Engineer: The target is ATP synthase subunit delta from Saprospiraceae, possibly just one domain: MSVSQVASRYAKSLLDLAIEQGKTEVVKGDMANFKEALKSRDLYLLLKSPIIYPTKKISALKAVFEGKLDSLTMSFFELTIRKGREPLLVDIADEFNLQYNEHFNIALVKVTSATALDQTTTDQILSKVKELIGTDKTIQLDTHIDAAIIGGFIIQFGDNLYDSSVVYQLAKLKQSFSHNS

The starting design is a 68-residue minibinder: METLEELFDKAFELLSEIDDEDKDFLSVIRIFVAIDYNYYDGDYTEEEAYNALLSLLEALEEIKEKNQ

Modelled complex:
Amino acid sequence: MSVSQVASRYAKSLLDLAIEQGKTEVVKGDMANFKEALKSRDLYLLLKSPIIYPTKKISALKAVFEGKLDSLTMSFFELTIRKGREPLLVDIADEFNLQYNEHFNIALVKVTSATALDQTTTDQILSKVKELIGTDKTIQLDTHIDAAIIGGFIIQFGDNLYDSSVVYQLAKLKQSFSHNS
Amino acid sequence: METLEELFDKAFELLSEIDDEDKDFLSVIRIFVAIDYNYYDGDYTEEEAYNALLSLLEALEEIKEKNQ
């Protein structure tokens, strides 16, 4: 099993546990706080060290994070250290975030519009995005302005592209005339 | 007669012996952390945690025997 697959399995265990205990947002925040703390070279090198005993790594982690991480997160980290997988803790945190987004149907959607969005236009875009991708997804819009599309919207998510722009419709019309000649 | 802390320590030891690529590893880790969390920060009484740990220890011994 690859290192990436091991990290994915640990992250899935933590995510399933957090969901069952109603602690998902707390654990997500703990993953972010842990990754920020690892920017400290001393903590990073401690966790990477092949010489330091697991019990000493656990004690150091508790001293750094006492009262700052939830006990659910701390217990999981202790187990990870006892299994010798503490070098993967950053990868586990990254996999947790990916699986969190997938589980909660968070769709990252890029929207290109011809003009700056006002509330009426934003509501039209959200309604259209909801029609295109499904009713139960949480939509996070990443908006861009490109006057060259003249009007309408270009909506992109994953491998899907939905182009309702005026420039696209004009291009299709021009192509139709070429085939008729 | 083992104390609750001794049962937690025994469960940690058995978990360290199970290959984390074993198909049941995910489940036993999740169950262990659930027991630990619910006892220290949740609604488990000492008796509930003790009985849950005994059940987990039985499952851990079964996994260990299967892997021999």
């Amino acid at each position: 099993m690859s290192v990436s697959q091991v990290a994915s399995r640990y992250a899935k265990s933590l995510l399933d546990l957090a969901i069952e205990q109603g602690k998902t947002e707390v654990v997500k925040g703990d993953m972010a706080n842990f990754k920020e703390a690892l920017k400290s070279r001393d903590l990073y090198l401690l966790l990477k060290s092949p010489i330091i005993y697991p019990t000493k790594k656990i004690s150091a982690l508790k001293a750094v994070f006492e009262g700052k991480l939830d006990s659910l997160t701390m217990s999981f980290f202790e187990l990870t250290i006892r299994k010798g997988r503490e070098p993967l803790l950053v990868d586990i945190a990254d996999e947790f975030n990916l699986q969190y987004n997938e589980h909660f149907n968070i769709a990252l959607v890029k929207v290109t519009s011809a003009t700056a969005l006002d509330q009426t236009t934003t509501d039209q875009i959200l309604s259209k995005v909801k029609e295109l991708i499904g009713t139960d997804k949480t939509i996070q819009l990443d908006t861009h302005i490109d006057a060259a599309i003249i009007g309408g919207f270009i909506i992109q998510f994953g491998d899907n592209l939905y182009d309702s722009s005026v420039v696209y419709q004009l291009a299709k019309l021009k192509q139709s005339f070429s085939h008729n000649s | 007669m083992e104390t609750l802390e001794e049962l937690f320590d025994k469960a940690f030891e058995l978990l360290s012996e199970i290959d984390d690529e074993d198909k049941d590893f995910l489940s036993v880790i999740r169950i262990f952390v659930a027991i630990d969390y619910n006892y220290y920060d949740g609604d488990y009484t000492e008796e509930e945690a003790y009985n849950a740990l005994l059940s987990l220890l039985e499952a851990l011994e079964e996994i260990k025997e299967k892997n021999q």

How does it sit?

Analyst: Every structure and binding outcome here is computed, not measured. The binder's second helix lies against target helices, with I29, F32 and V33 on a hydrophobic patch formed by target L17, L72, F76 and L79. Its first helix meets target L79, R82 and K83, and the loop between them reaches target M1, R9, Y10 and R85.

Engineer: Does L15->V + L26->V reduce binding to the target?

Analyst: No, predicted binding increases, and this mutant becomes the running best. V15, in the first helix, keeps the backbone hydrogen bond to target K83 and adds packing on target L79. V26, in the second, retains target R9 and S13 and adds K12. Smaller side chains may allow closer seating, but neither replacement can be credited alone.

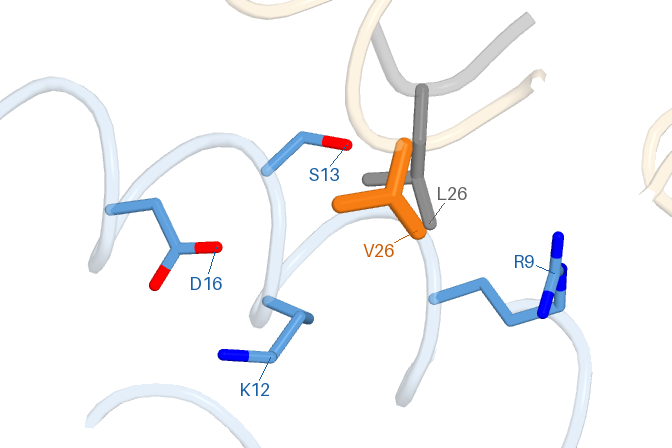
L26->V beside target R9, K12, S13 and D16, with the old side chain gray, the new one orange and target residues blue. In every panel, a dashed line is a polar contact in that particular model; the text counts only contacts that most of the models share.

Engineer: Does V15->A + V33->I sacrifice binding strength?

Analyst: Yes, predicted strength drops. A15 only grazes target K83, and both positions lose target L79, although I33 still meets target L17, S75 and F76. Less cover for that leucine may be the cost, from either replacement or both.

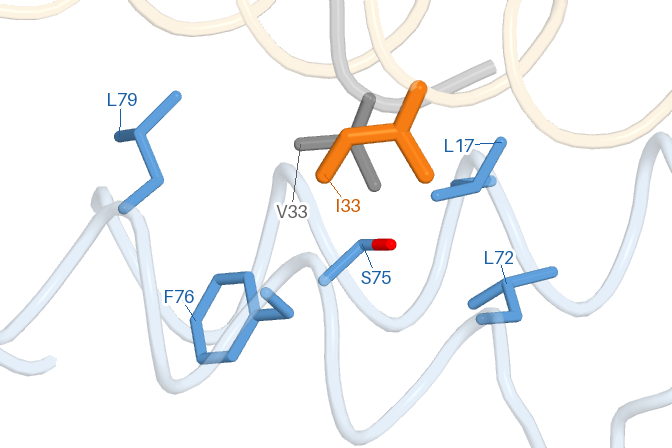
V33->I with target L17, L72, S75, F76 and L79.

Engineer: Would ordering I29->L give me a better binder than I have now?

Analyst: No, a worse one is predicted. Leucine keeps target F76 and L79 but trades S13 and K83 for Y10, while binder V15 loses its contacts. Isoleucine's branching near the backbone probably fits this central spot better.

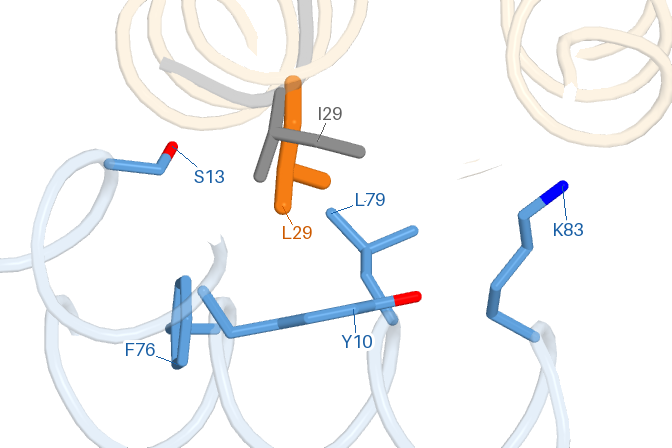
I29->L among target Y10, S13, F76, L79 and K83.

Engineer: Is the A34->G mutant a stronger binder than the running best?

Analyst: Yes, it is modelled as stronger and takes over. Alanine, in the second helix, just brushes target L17 and Q21; glycine brushes only L17. Target Q21 loses its hydrogen bond with binder N38 and packs against binder Y37 instead. These small shifts don't clearly explain the gain.

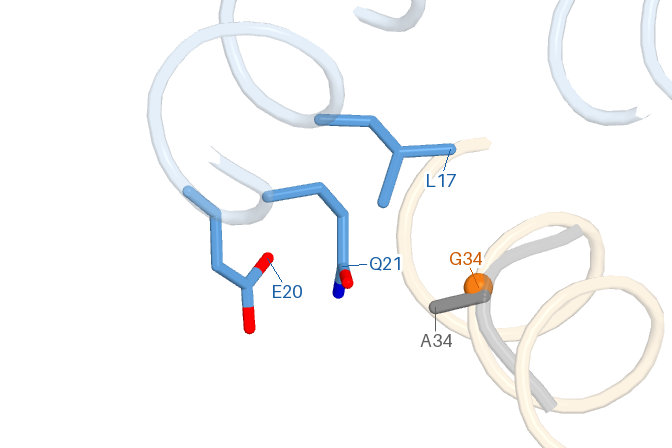
A34->G near target L17, E20 and Q21.

Engineer: True or false: compared with the running best, V33->Q changes binding very little.

Analyst: False; predicted binding deteriorates. Glutamine keeps target F76 and L79 but loses L17 and S75. A polar amide likely suits this greasy patch poorly.

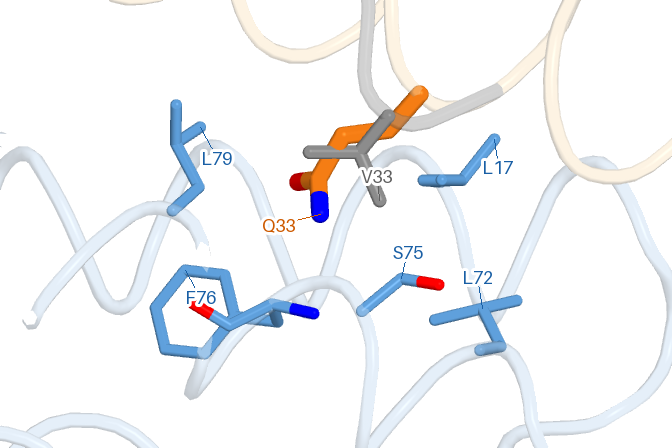
V33->Q with target L17, L72, S75, F76 and L79.

Engineer: Does D20->M reduce binding?

Analyst: Yes, sharply in the prediction. The loop aspartate forms a salt bridge with target R85, hydrogen-bonds to Y10, has a backbone bond to R9 and packs on V6. Methionine replaces all that with a backbone bond to target K83, which loses its bonds with binder V15, S16 and I18. The carboxylate seems to anchor the loop.

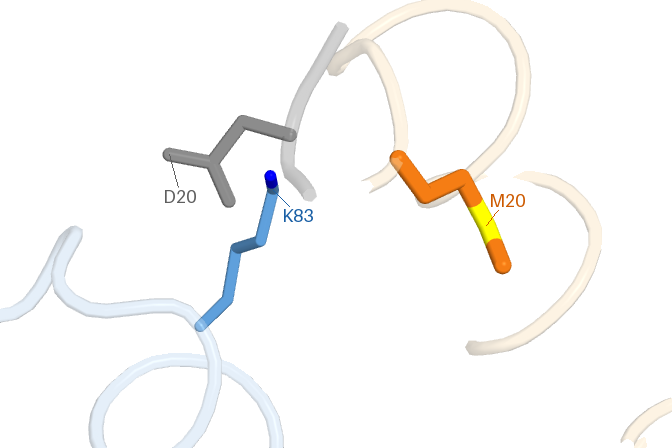
D20->M with target K83, the old binder laid onto the new pose.

Engineer: Does S16->A sacrifice binding strength?

Analyst: No, computed strength is preserved, and the running best keeps its serine. This first-helix position bonds to target K83 through the backbone either way, so the hydroxyl appears dispensable.

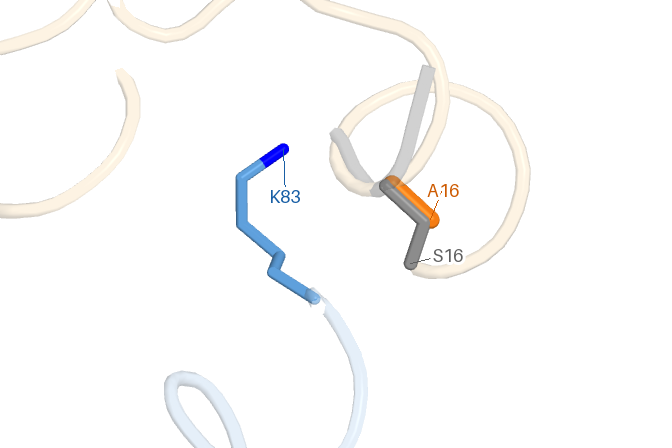
S16->A beside target K83.

Engineer: Would ordering V26->F get me a better binder?

Analyst: No, expect a far worse one. Phenylalanine still meets target R9 and S13, but swaps K12 for Y10 and loses the backbone bond to S13. Binder V15, D20 and F25 also shed contacts, suggesting the ring is too bulky here.

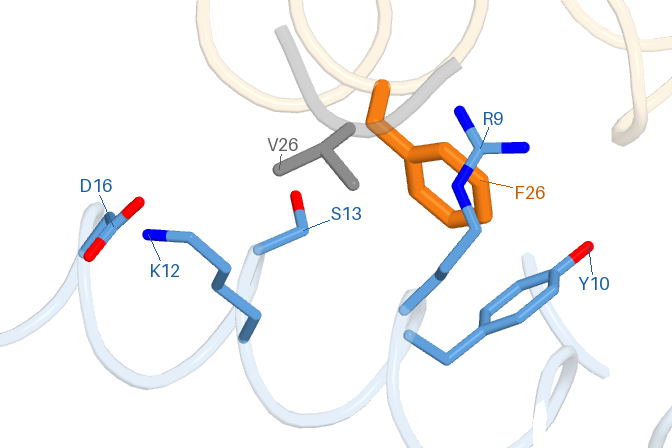
V26->F among target R9, Y10, K12, S13 and D16.

Engineer: Is D22->G + F25->Y stronger than the running best?

Analyst: No, it is predicted to be much weaker. Beforehand, loop residue D22 has a backbone bond to target R9, and F25, in the second helix, packs on target R9, Y10 and K83. The mutant cannot be placed reliably, so I can't tell whether a looser loop or the added hydroxyl is responsible.

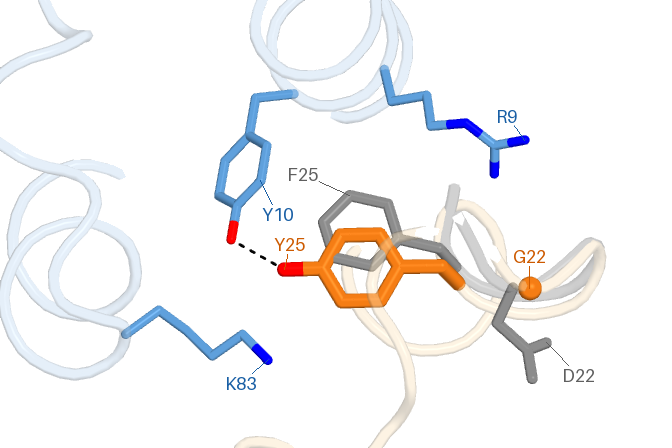
D22->G + F25->Y with target R9, Y10 and K83.

Engineer: True or false: E17->Q + F25->Q makes little difference to binding.

Analyst: False; modelled binding falls steeply. Binder position 17, in the first helix, skims target K83 before and after, whereas Q25 keeps none of the ring's contacts consistently. Lost hydrophobic packing is the likelier cause, though this pair doesn't isolate it.

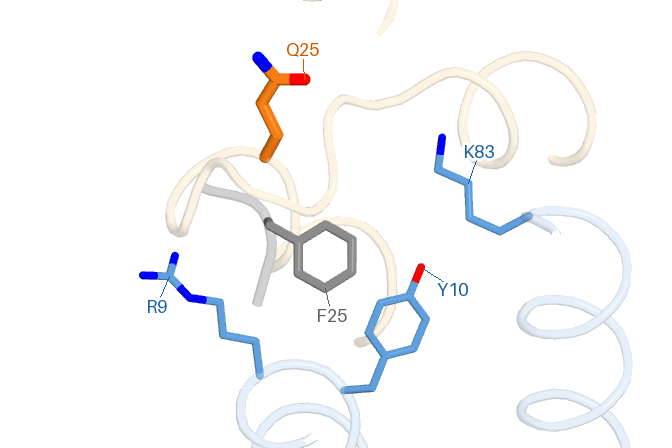
F25->Q with target R9, Y10 and K83.

Engineer: Does D20->S reduce binding?

Analyst: Yes, the predicted loss is large. Serine retains target V6 and the backbone bond to R9, but neither the Y10 hydrogen bond nor the R85 salt bridge. Being small and polar is apparently not enough.

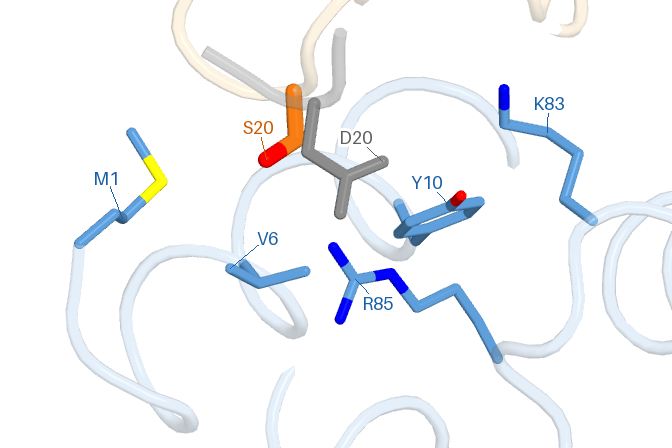
D20->S with target M1, V6, Y10, K83 and R85.

Engineer: Does F25->N sacrifice strength?

Analyst: Yes, a great deal of predicted strength goes. No trustworthy arrangement emerges, so there are no new contacts to compare. Presumably a short amide cannot replace nonpolar packing against target Y10 and the stem of R9.

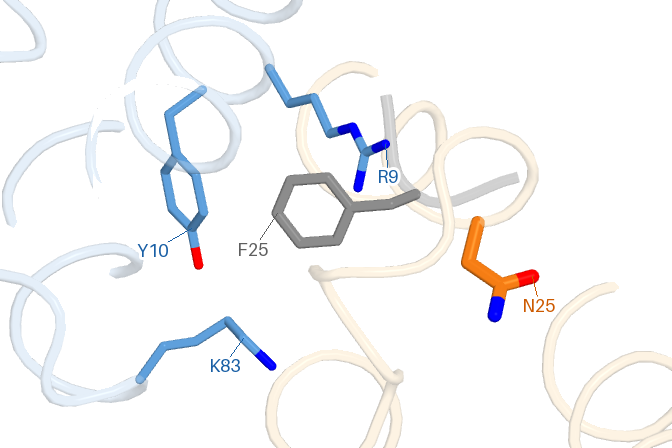
F25->N with target R9, Y10 and K83.

Engineer: Would ordering F25->L give me a better binder?

Analyst: Yes, a better one by prediction, and it becomes the running best. Leucine keeps target R9 and Y10 while releasing K83. Binder I29 also trades target K83 for Y10, and binder D20 adds packing on target R85. The site seems to want hydrophobicity without needing a ring.

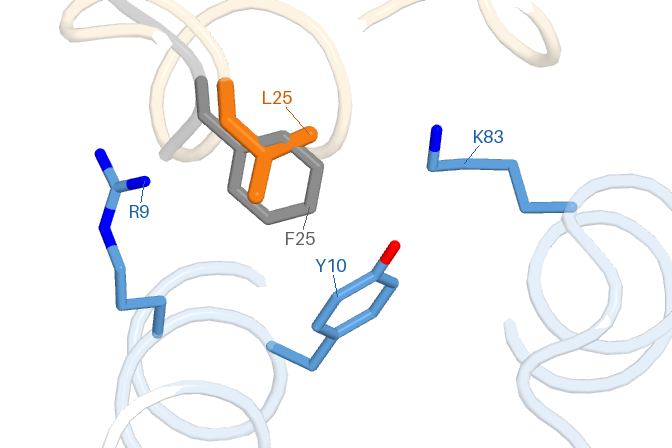
F25->L with target R9, Y10 and K83.

Engineer: Is the I29->P mutant stronger than the running best?

Analyst: No, far weaker in the model, with no dependable placement. Isoleucine spans target Y10, S13, F76 and L79. Proline lacks that reach and a backbone NH, so it probably disrupts the second helix too.

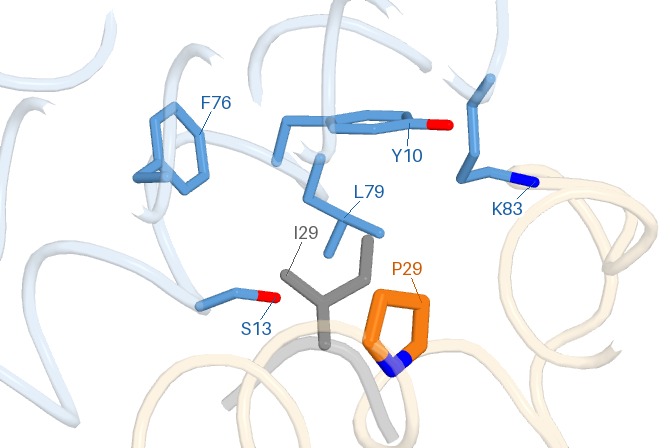
I29->P laid onto the earlier design's pose, with target Y10, S13, F76, L79 and K83.

Engineer: True or false: V33->L changes binding very little.

Analyst: True, as predicted, so valine stays. Leucine meets the same target L17, S75, F76 and L79, although binder V26, I29 and F32 each lose a contact. Some extra hydrophobic bulk appears tolerable but unrewarded.

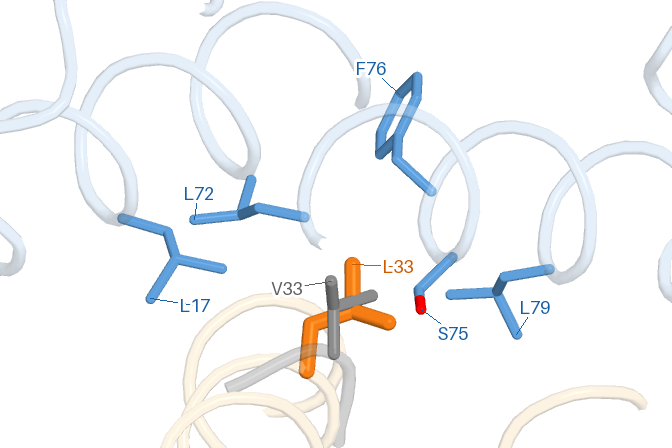
V33->L with target L17, L72, S75, F76 and L79.

Engineer: Does F12->E reduce binding?

Analyst: Yes, predicted binding drops heavily. The first-helix phenylalanine rests on target L79 and R82; glutamate finds no lasting partner, and the binder shifts. Despite the nearby arginine, this spot seems to need nonpolar surface rather than negative charge.

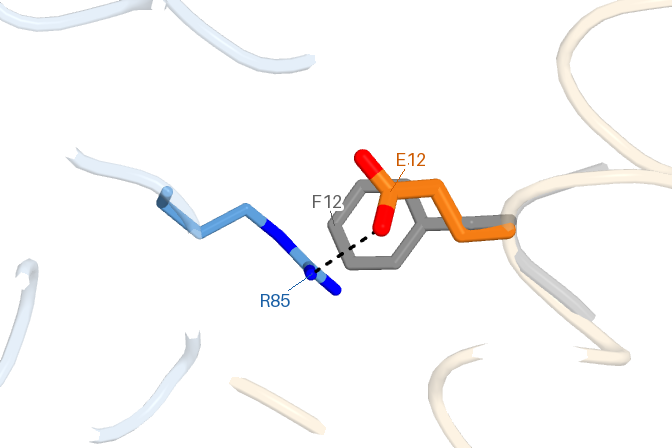
F12->E with target R85, the old binder laid onto the new pose.

Engineer: Does D20->H + E21->D sacrifice binding strength?

Analyst: Yes, the computed loss is severe. The binder sits differently, and neither loop residue holds a stable contact: D20's network is gone, as is E21's hydrogen bond to the backbone of target M1. That fits the other replacements of D20, but the shorter acid at 21 may contribute.

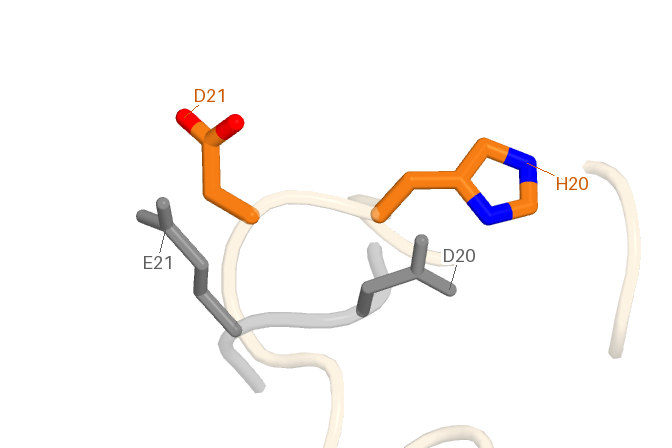
D20->H + E21->D, with the old binder laid onto the new pose.

Engineer: Which design comes out best?

Analyst: The one carrying L15->V + F25->L + L26->V + A34->G, predicted to bind far better than the start, with a confidently modelled interface: METLEELFDKAFELVSEIDDEDKDLVSVIRIFVGIDYNYYDGDYTEEEAYNALLSLLEALEEIKEKNQ

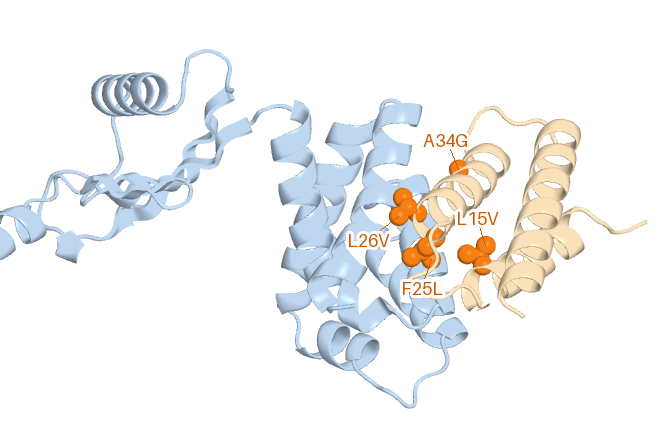
The final complex, with the target pale blue, the binder pale orange and side chains that differ from the start as orange spheres.

Engineer: What does this target want from a binder?

Analyst: The predictions favor an aspartate at binder position 20, engaging target Y10 and R85, and hydrophobic cover around target F76 and L79: phenylalanine at 12, isoleucine at 29, and valine or leucine at 33. They favor leucine at 25 against target R9 and Y10, valines at 15 and 26 as a pair, and glycine at 34, while 16 accepts serine or alanine. They argue against removing the charge at 20, polar side chains at 12, 25 or 33, a bulky ring at 26, and leucine or especially proline at 29.